# Nanobody variants against the Eubacteriales Veg protein

Target, the Veg protein from Eubacteriales: MIGQNGLASIKANIENHVGEKVTLKSNGGRKKIVVNNGVIEKTYPSIFVVRLDSDTQRTVTYSYSDVLTKSVQIVFGA

Starting nanobody, numbered sequentially along the chain: DVQLQESGGGLVQAGGSLRLSCAASGSISSMTATGWWRQAPGKEREFVARITNSGTTKLADSVKGRFTISIDSAENTLALQMNRLKPEDTAVYYCFAARGTSYWGQGTQVTVSS

The two are predicted to dock like this:
Amino acid sequence: MIGQNGLASIKANIENHVGEKVTLKSNGGRKKIVVNNGVIEKTYPSIFVVRLDSDTQRTVTYSYSDVLTKSVQIVFGA
Amino acid sequence: DVQLQESGGGLVQAGGSLRLSCAASGSISSMTATGWWRQAPGKEREFVARITNSGTTKLADSVKGRFTISIDSAENTLALQMNRLKPEDTAVYYCFAARGTSYWGQGTQVTVSS
């Protein structure tokens, strides 16, 4: 139950920041960190979409569960 | 931390109007967004409306044309004007303020009778 409550809180917080710049850090394996900078563009029931600052024709999709498990770390603002 | 206090909820007949207010302990203008979510019994909390510090608004499709969100900077309050209320609008309404994290009020009950 804690994970479900935590997931709902993460979803609400990300939705509350739609349109805001974010930095997303994810574990690429073997201690590689993948960093994306962009703007939260859209949200869906299980995922959210970030439009990249480096290439505004491209988006990256992240899952709320990956934020919950800290596989993806999100920092708002830029 | 920001503390939020909702007011203005109550019982209203379908077709009626209510105005919700949210008072904040910190400056609303320092938040990137403020707004409202609601939760009906047995359902997940759902987004209703938000307004950014630049004045840009977003409303859920189910409330567009009926609800209006605004900030009163002088009173440091957030308001939700709810017109043409329907029974499906019955829920606890939560004020939020967001900057990096989200702060939530205790909620105010809105009940729309048919």
């Amino acid at each position: 139950m804690i994970g479900q409550n935590g997931l709902a809180s993460i979803k609400a917080n990300i939705e509350n920041h739609v349109g805001e710049k974010v930095t997303l850090k994810s574990n690429g394996g073997r201690k590689k960190i993948v960093v994306n900078n962009g703007v939260i563009e859209k949200t869906y029931p299980s995922i959210f979409v970030v439009r990249l600052d480096s290439d505004t024709q491209r988006t990256v999709t992240y899952s709320y569960s990956d934020v919950l498990t800290k596989s993806v770390q999100i920092v708002f603002g830029a | 931390d920001v503390q939020l206090q909702e007011s203005g909820g109550g019982l209203v007949q379908a077709g009626g109007s209510l105005r919700l207010s949210c008072a904040a302990s910190g400056s609303i203008s320092s938040m990137t967004a403020t707004g409202w979510w609601r939760q009906a019994p047995g359902k997940e909390r759902e987004f209703v409306a938000r307004i950014t510090n630049s004045g840009t608004t977003k409303l859920a499709d189910s409330v567009k044309g009926r609800f209006t969100i605004s900030i009163d900077s002088a009173e440091n309050t957030l308001a939700l004007q709810m017109n043409r209320l329907k029974p499906e609008d019955t829920a606890v309404y939560y004020c939020f303020a967001a900057r990096g994290t989200s702060y939530w009020g205790q909620g105010t009950q809105v009940t729309v009778s048919s």

All structures here were predicted, and every binding outcome was computed from their interfaces rather than measured.

## R50K, N53R and S102T

In the binder's CDR2, Arg50 grazed target Val18 and Asn53 had no stable contact. CDR3 Ser102 hydrogen-bonded to target Asn13 and Asn16. With these mutations, the starting design was outperformed in predicted binding, and the variant became the best design so far.

Lys50 hydrogen-bonded to the target's Val18 backbone, Thr102 kept serine's bonds, and Arg53 stayed free. Binder Thr32 lost a hydrogen bond to target Glu20, and binder Ala98 eased off target His17. The lysine's bond or threonine's more restricted hydroxyl may have helped.

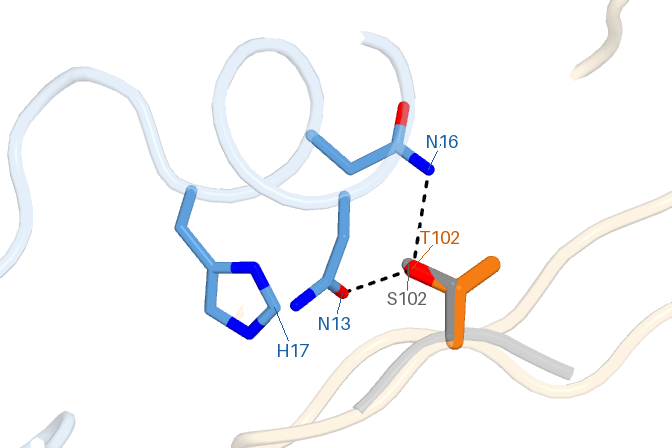
S102T beside target Asn13, Asn16 and His17, with the old side chain gray, the new one orange and target residues blue. Each close-up shows one of several predicted models, with close polar atoms joined by dashes; a bond that most other predictions lack is treated as absent in the text.

## K50I, F96Q and G100R

Lys50 bonded to the target's Val18 backbone. In CDR3, Phe96 lay against target Asn16, and the Gly100 backbone bonded to target Asn13 and His17. The prediction for the three mutations: a far worse binder.

No reliable pose emerged. Isoleucine cannot donate lysine's hydrogen bond and glutamine lacks a flat ring, so either loss could have contributed.

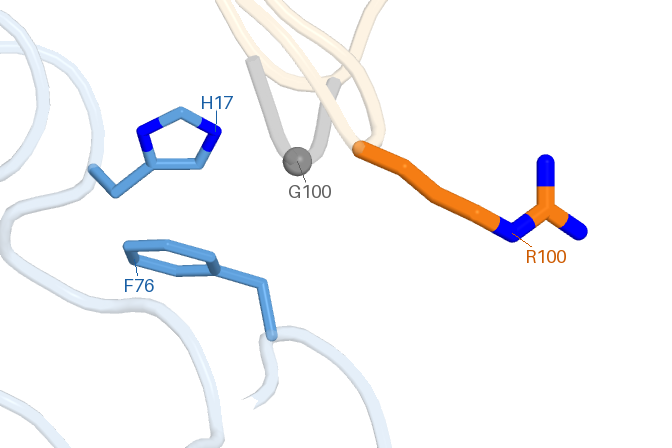
G100R overlaid on the earlier pose, near target His17 and Phe76.

## T32S, K50R and R53N

CDR1 Thr32 rested on target Glu20, Lys50 bonded to the target backbone, and Arg53 had no partner. The computed binding verdict was about steady, and the variant was not adopted.

Ser32 still met Glu20, Arg50 bonded to the target's Glu15 backbone, and binder Ala98 regained target His17. Either basic residue apparently served at position 50. Undoing both CDR2 mutations cost little, hinting that Thr102 mattered earlier, though Ser32 clouded the comparison.

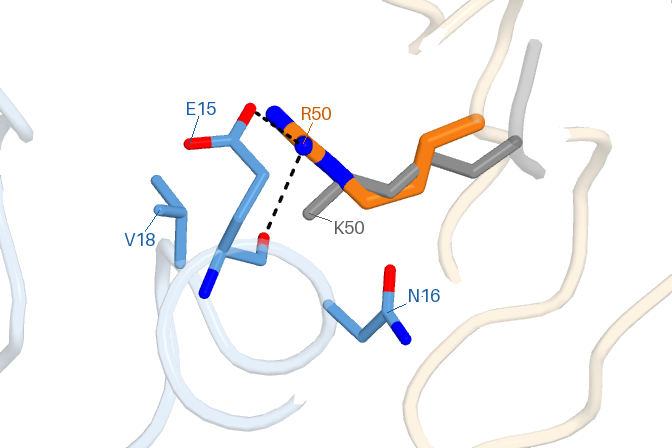
K50R beside target Glu15, Asn16 and Val18.

## F96T, G100S and T101F

Within CDR3, Phe96 covered target Asn16, Gly100 made backbone bonds to target Asn13 and His17, and Thr101 only brushed that pair. Given these mutations, the model expected greatly diminished binding.

The variant could not be placed with confidence. Threonine may have been too small to replace the ring at position 96, although the loop's other changes could also have contributed.

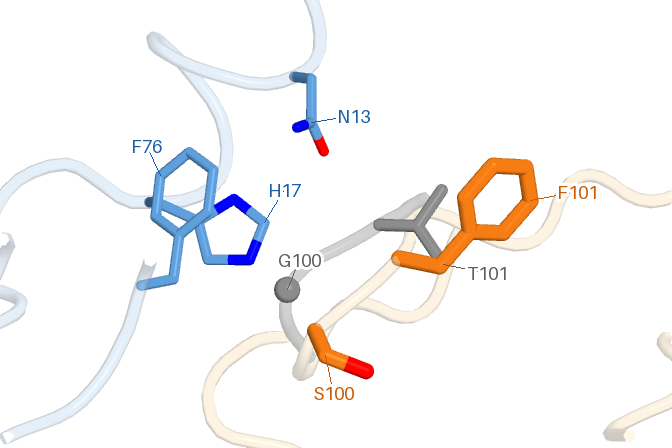
G100S and T101F overlaid on the earlier pose, near target Asn13, His17 and Phe76.

## F96H, A98Q and T102S

Consider three CDR3 positions: Phe96 against target Asn16, Ala98 skimming target Asn16 and His17, and Thr102 bonded to target Asn13 and Asn16. Mutating them tended to worsen predicted binding sharply.

The pose became uncertain. Serine had already worked at position 102, so suspicion fell on the more polar ring at 96 or the longer side chain at 98.

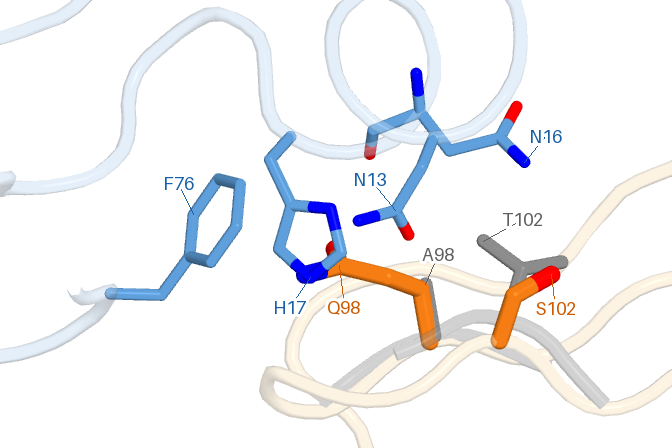
T102S and A98Q overlaid on the earlier pose, near target Asn13, Asn16 and His17.

## T32N, T101G and T102S

Thr32 leaned on target Glu20, Thr101 lay at the edge of the contact, and Thr102 held target Asn13 and Asn16. Against this variant, the best design so far remained much the better predicted binder.

The nanobody docked differently. Asn32 met target Ala12 and Glu15, Gly101 bonded to target Glu15 and Thr43, and Ser102 also bonded to Thr43. Removing adjacent branched side chains may have loosened CDR3, and the new bonds evidently did not compensate.

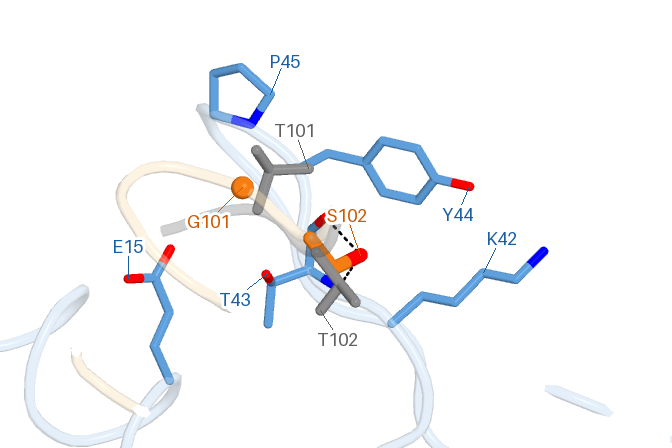
T102S and T101G near target Glu15, Thr43 and Tyr44, with the old binder overlaid on the new pose.

## T32D, T101V and T102N

Again, Thr32 touched target Glu20, Thr101 made little contact, and Thr102 bonded to target Asn13 and Asn16. The modelled result: a much weaker binder.

No dependable pose was found. Aspartate may have been repelled by Glu20, and asparagine's amide may not have fitted where a short hydroxyl side chain had.

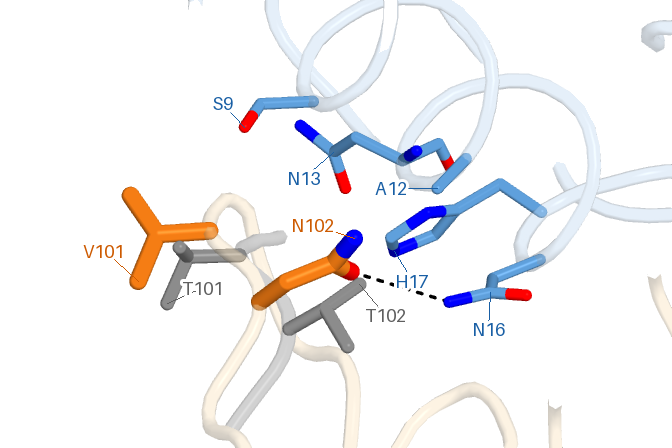
T102N and T101V near target Asn13, Asn16 and His17.

## F96Y, G100A and T102H

Phe96, Gly100 and Thr102 together engaged Asn13, Asn16 and His17 on the target's helix. The predicted verdict on mutating all three was that binding worsened greatly.

The model settled on no clear pose. Each replacement added bulk, and histidine seemed a poor substitute for the compact hydroxyl at position 102, but no mutation was isolated.

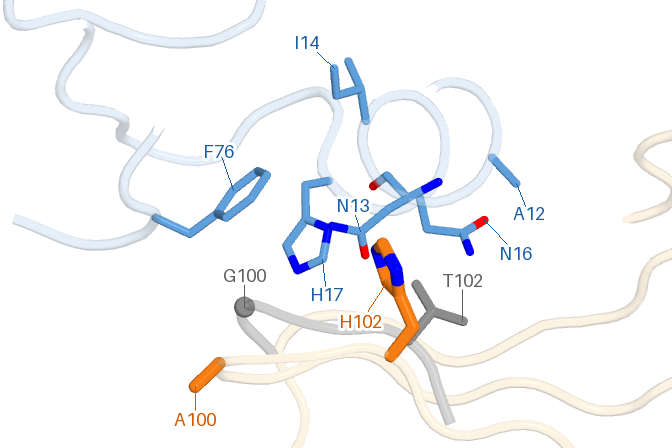
T102H and G100A overlaid on the earlier pose, near target Asn13, Asn16 and His17.

## K50R, R53S and T102A

Lys50 bonded to the target's Val18 backbone, Arg53 was unpaired, and Thr102 bonded to target Asn13 and Asn16. Given these substitutions, binding was expected to fall steeply.

The complex was no longer confidently predicted. Arg50 had been tolerated and position 53 had no contact to lose, which made removal of the hydroxyl at 102 the likeliest cause.

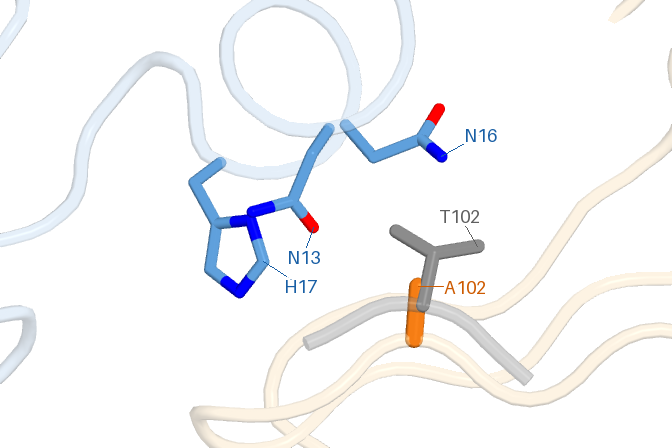
T102A overlaid on the earlier pose, near target Asn13, Asn16 and His17.

## T32Y, R99L and T101D

Consider the interface's rim, where Thr32 touched target Glu20, CDR3 Arg99 grazed target His17, and Thr101 grazed target Asn13 and His17. These mutations improved predicted binding, giving a new best design so far.

Tyr32 spanned His17 and Glu20, while Leu99 and Asp101 stayed marginal. Binder Arg53 gained a salt bridge to Glu20, and binder Ala98 settled against target Asn16 and His17. The gain may have come partly from better seating of these unchanged residues.

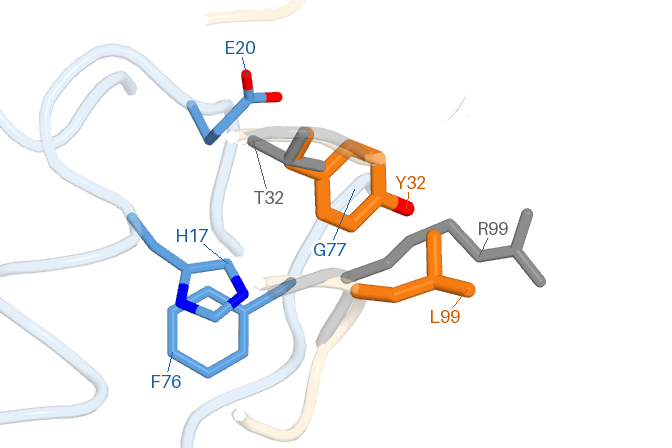
T32Y and R99L near target His17, Glu20 and Phe76.

## Y32S, K50R and D101T

Tyr32 covered target His17 and Glu20, Lys50 now bonded to the target backbone at Glu15 and Val18, and Asp101 hardly made contact. With these mutations, the best design so far was roughly matched in predicted binding, and it was retained.

Ser32 hydrogen-bonded to Glu20, Arg50 bonded to Glu15's backbone and paired with its charge, and Thr101 stayed peripheral. Binder Arg53 lost its salt bridge, so one charge pair may have replaced another. Neither Tyr32 nor Asp101 appeared essential.

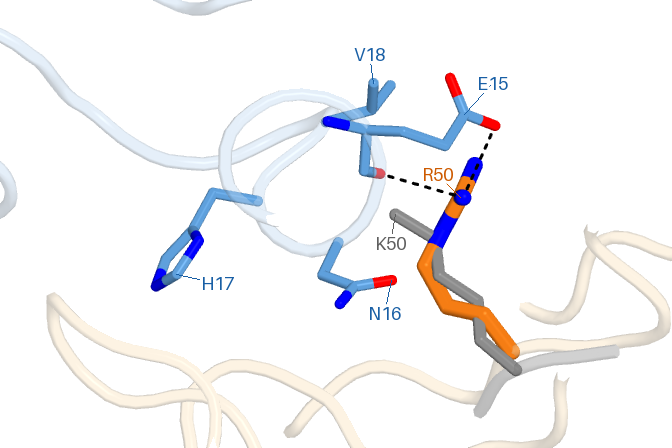
K50R beside target Glu15, Asn16 and Val18.

## R53K, F96W and G100S

Arg53 formed a salt bridge with target Glu20, Phe96 rested on target Asn16, and Gly100 bonded to target Asn13 and His17. The forecast for this set: a far poorer binder.

No trustworthy pose resulted. Lysine preserved the charge, so the larger ring at 96 or the change at 100 seemed more likely responsible.

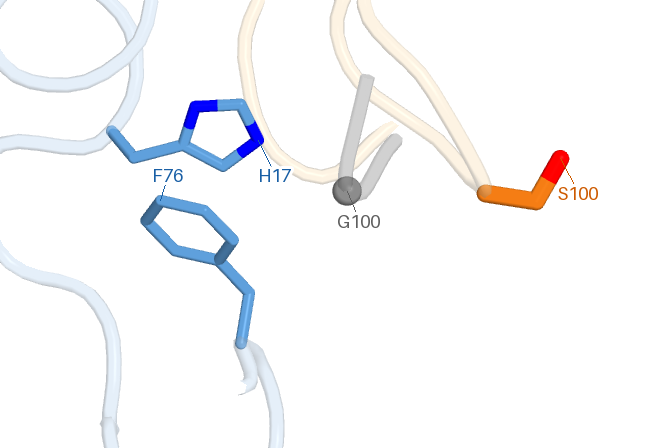
G100S overlaid on the earlier pose, near target His17 and Phe76.

## Y32H, F96N and G100L

Tyr32 lay across target His17 and Glu20, Phe96 met target Asn16, and Gly100 bonded to the target's helix. The computed verdict on these mutations was much worse binding.

The binder's placement was unresolved. Position 32 had accepted quite different residues, pointing toward CDR3, where the effects of Asn96 and Leu100 could not be separated.

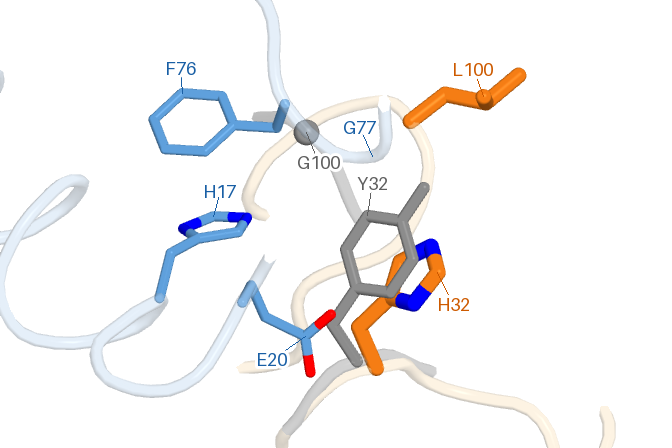
Y32H and G100L overlaid on the earlier pose, near target His17, Glu20 and Phe76.

## A98L, L99I and T102S

Ala98 fitted against target Asn16 and His17, Leu99 brushed His17, and Thr102 bonded to target Asn13 and Asn16. Given these CDR3 mutations, the model expected severely reduced binding.

It offered no convincing pose. Leucine may have crowded a space suited to alanine, as glutamine perhaps had, though both came with other mutations, including T102S.

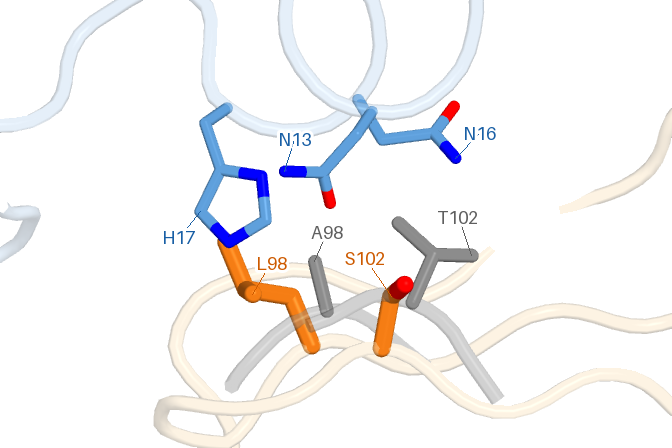
T102S and A98L overlaid on the earlier pose, near target Asn13, Asn16 and His17.

## A33P, G100Q and D101T

Consider CDR1 Ala33, which skimmed target Asn16, alongside Gly100, bonded to target Asn13 and His17, and the peripheral Asp101. Mutating them improved predicted binding, and the variant became the best design so far.

The pose shifted. Pro33 took over from binder Tyr32 against target His17 and Glu20, while Thr101 remained marginal. Gln100 kept the backbone bond to Asn13, lay against target Phe76 and bonded to its backbone. The backbones of binder Ala98 and Leu99 now bonded to His17, and that of Arg53 to Glu20, though binder Trp37 left target Ala12.

Proline's rigidity and glutamine's reach plausibly both helped. Glycine was clearly dispensable at 100, and every earlier replacement there had also removed Phe96.

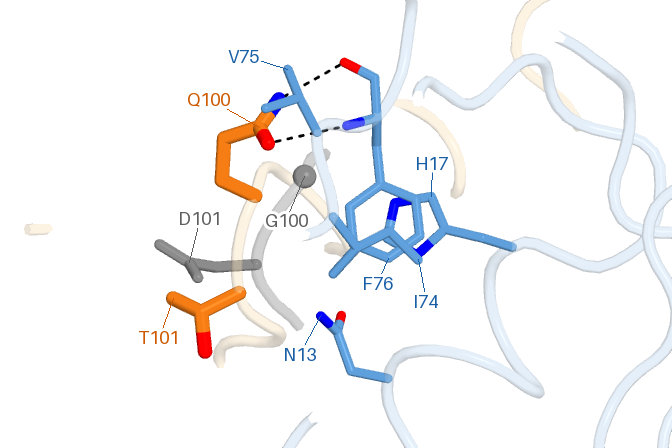
G100Q and D101T near target Asn13, His17 and Phe76.

## F96M, L99I and T102I

Phe96 touched target Asn16, Leu99's backbone bonded to target His17, and Thr102 nestled against target Asn13, bonding to it and Asn16. Against this variant, the best design so far stayed far ahead in predicted binding.

The pose was indeterminate. Isoleucine kept threonine's branching without its hydroxyl, and methionine was greasy without being flat, so hydrophobicity alone seemed insufficient.

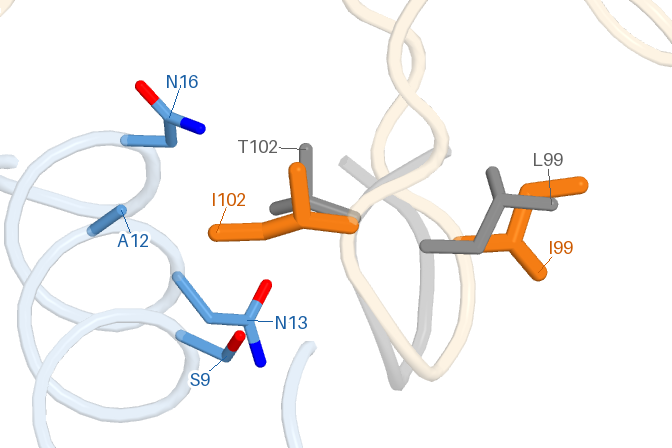
T102I and L99I overlaid on the earlier pose, near target Ala12, Asn13 and Asn16.

## P33L, T52I and T102N

Pro33 sat against target His17 and Glu20, CDR2 Thr52 grazed Glu20, and Thr102 held target Asn13 and Asn16. The prediction: a substantially worse binder.

As with the previous Asn102 variant, no pose was credible. The amide may have been unsuitable there, or leucine may have disturbed proline's close fit.

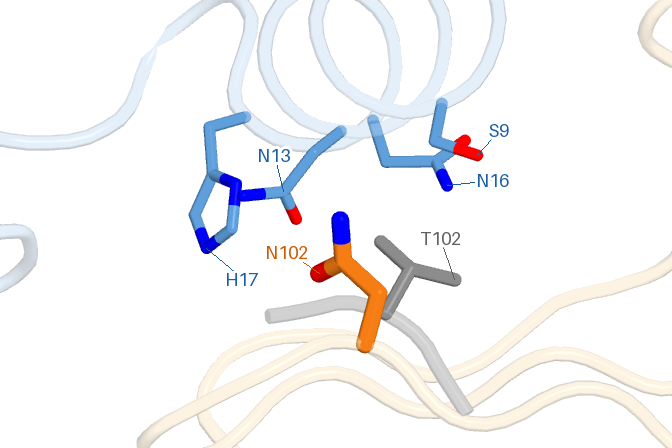
T102N overlaid on the earlier pose, near target Asn13, Asn16 and His17.

## P33V, K50Q and F96L

Pro33 contacted target His17 and Glu20, Lys50 bonded to the target backbone at Asn16 and Val18, and Phe96 covered Asn16. The modelled verdict was a large loss of binding.

No pose could be assigned confidently. The variant gave up proline's constraint, lysine's charge and phenylalanine's ring, any of which might have mattered.

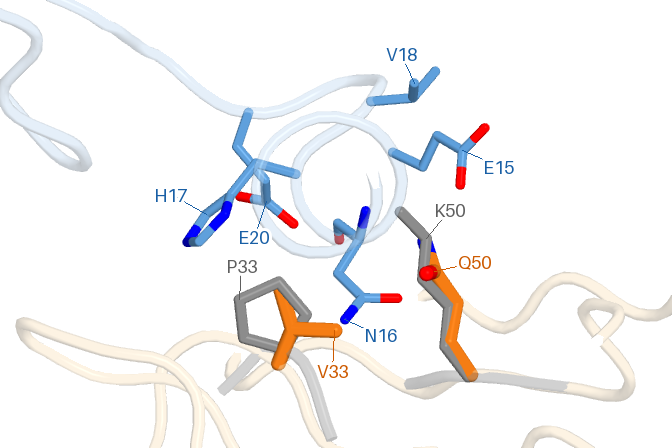
K50Q and P33V overlaid on the earlier pose, near target Asn16, His17, Val18 and Glu20.

## What the predictions favor for this target

The best design overall carried T32Y, A33P, R50K, N53R, R99L, G100Q and S102T. Its interface was confidently modelled, and its predicted binding far exceeded the starting design's.

Final sequence: DVQLQESGGGLVQAGGSLRLSCAASGSISSMYPTGWWRQAPGKEREFVAKITRSGTTKLADSVKGRFTISIDSAENTLALQMNRLKPEDTAVYYCFAALQTTYWGQGTQVTVSS

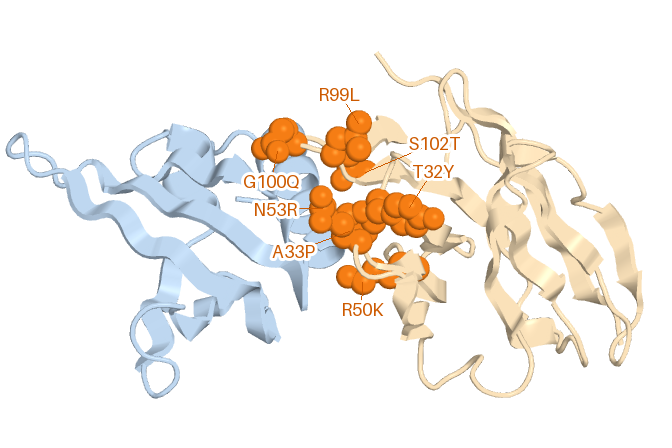
The final complex, with the target pale blue, the binder pale orange and side chains that differ from the start as orange spheres.

The predictions favored a binder that hydrogen-bonded along the target's helix at Asn13, Asn16 and His17, and extended to Val18, Glu20 and Phe76. Binder position 102 suited a small hydroxyl side chain, preferably threonine. Phe96 covered target Asn16, and framework Trp37, never mutated, bonded to Asn16 and rested on target Glu15. Position 50 suited lysine or arginine, able to bond to exposed target backbone.

Around target His17, the favored arrangement was a small Ala98, backbone bonds from binder positions 98 and 99, and a compact Pro33 that also met target Glu20. Gln100 reached target Phe76. Binder positions 32, 53 and 101 were more forgiving.

The changes to avoid were replacing Phe96, enlarging Ala98, losing the hydroxyl at 102 and removing the charge at 50. Every such variant had far worse predicted binding, but each carried other mutations, so these cautions remain inferences.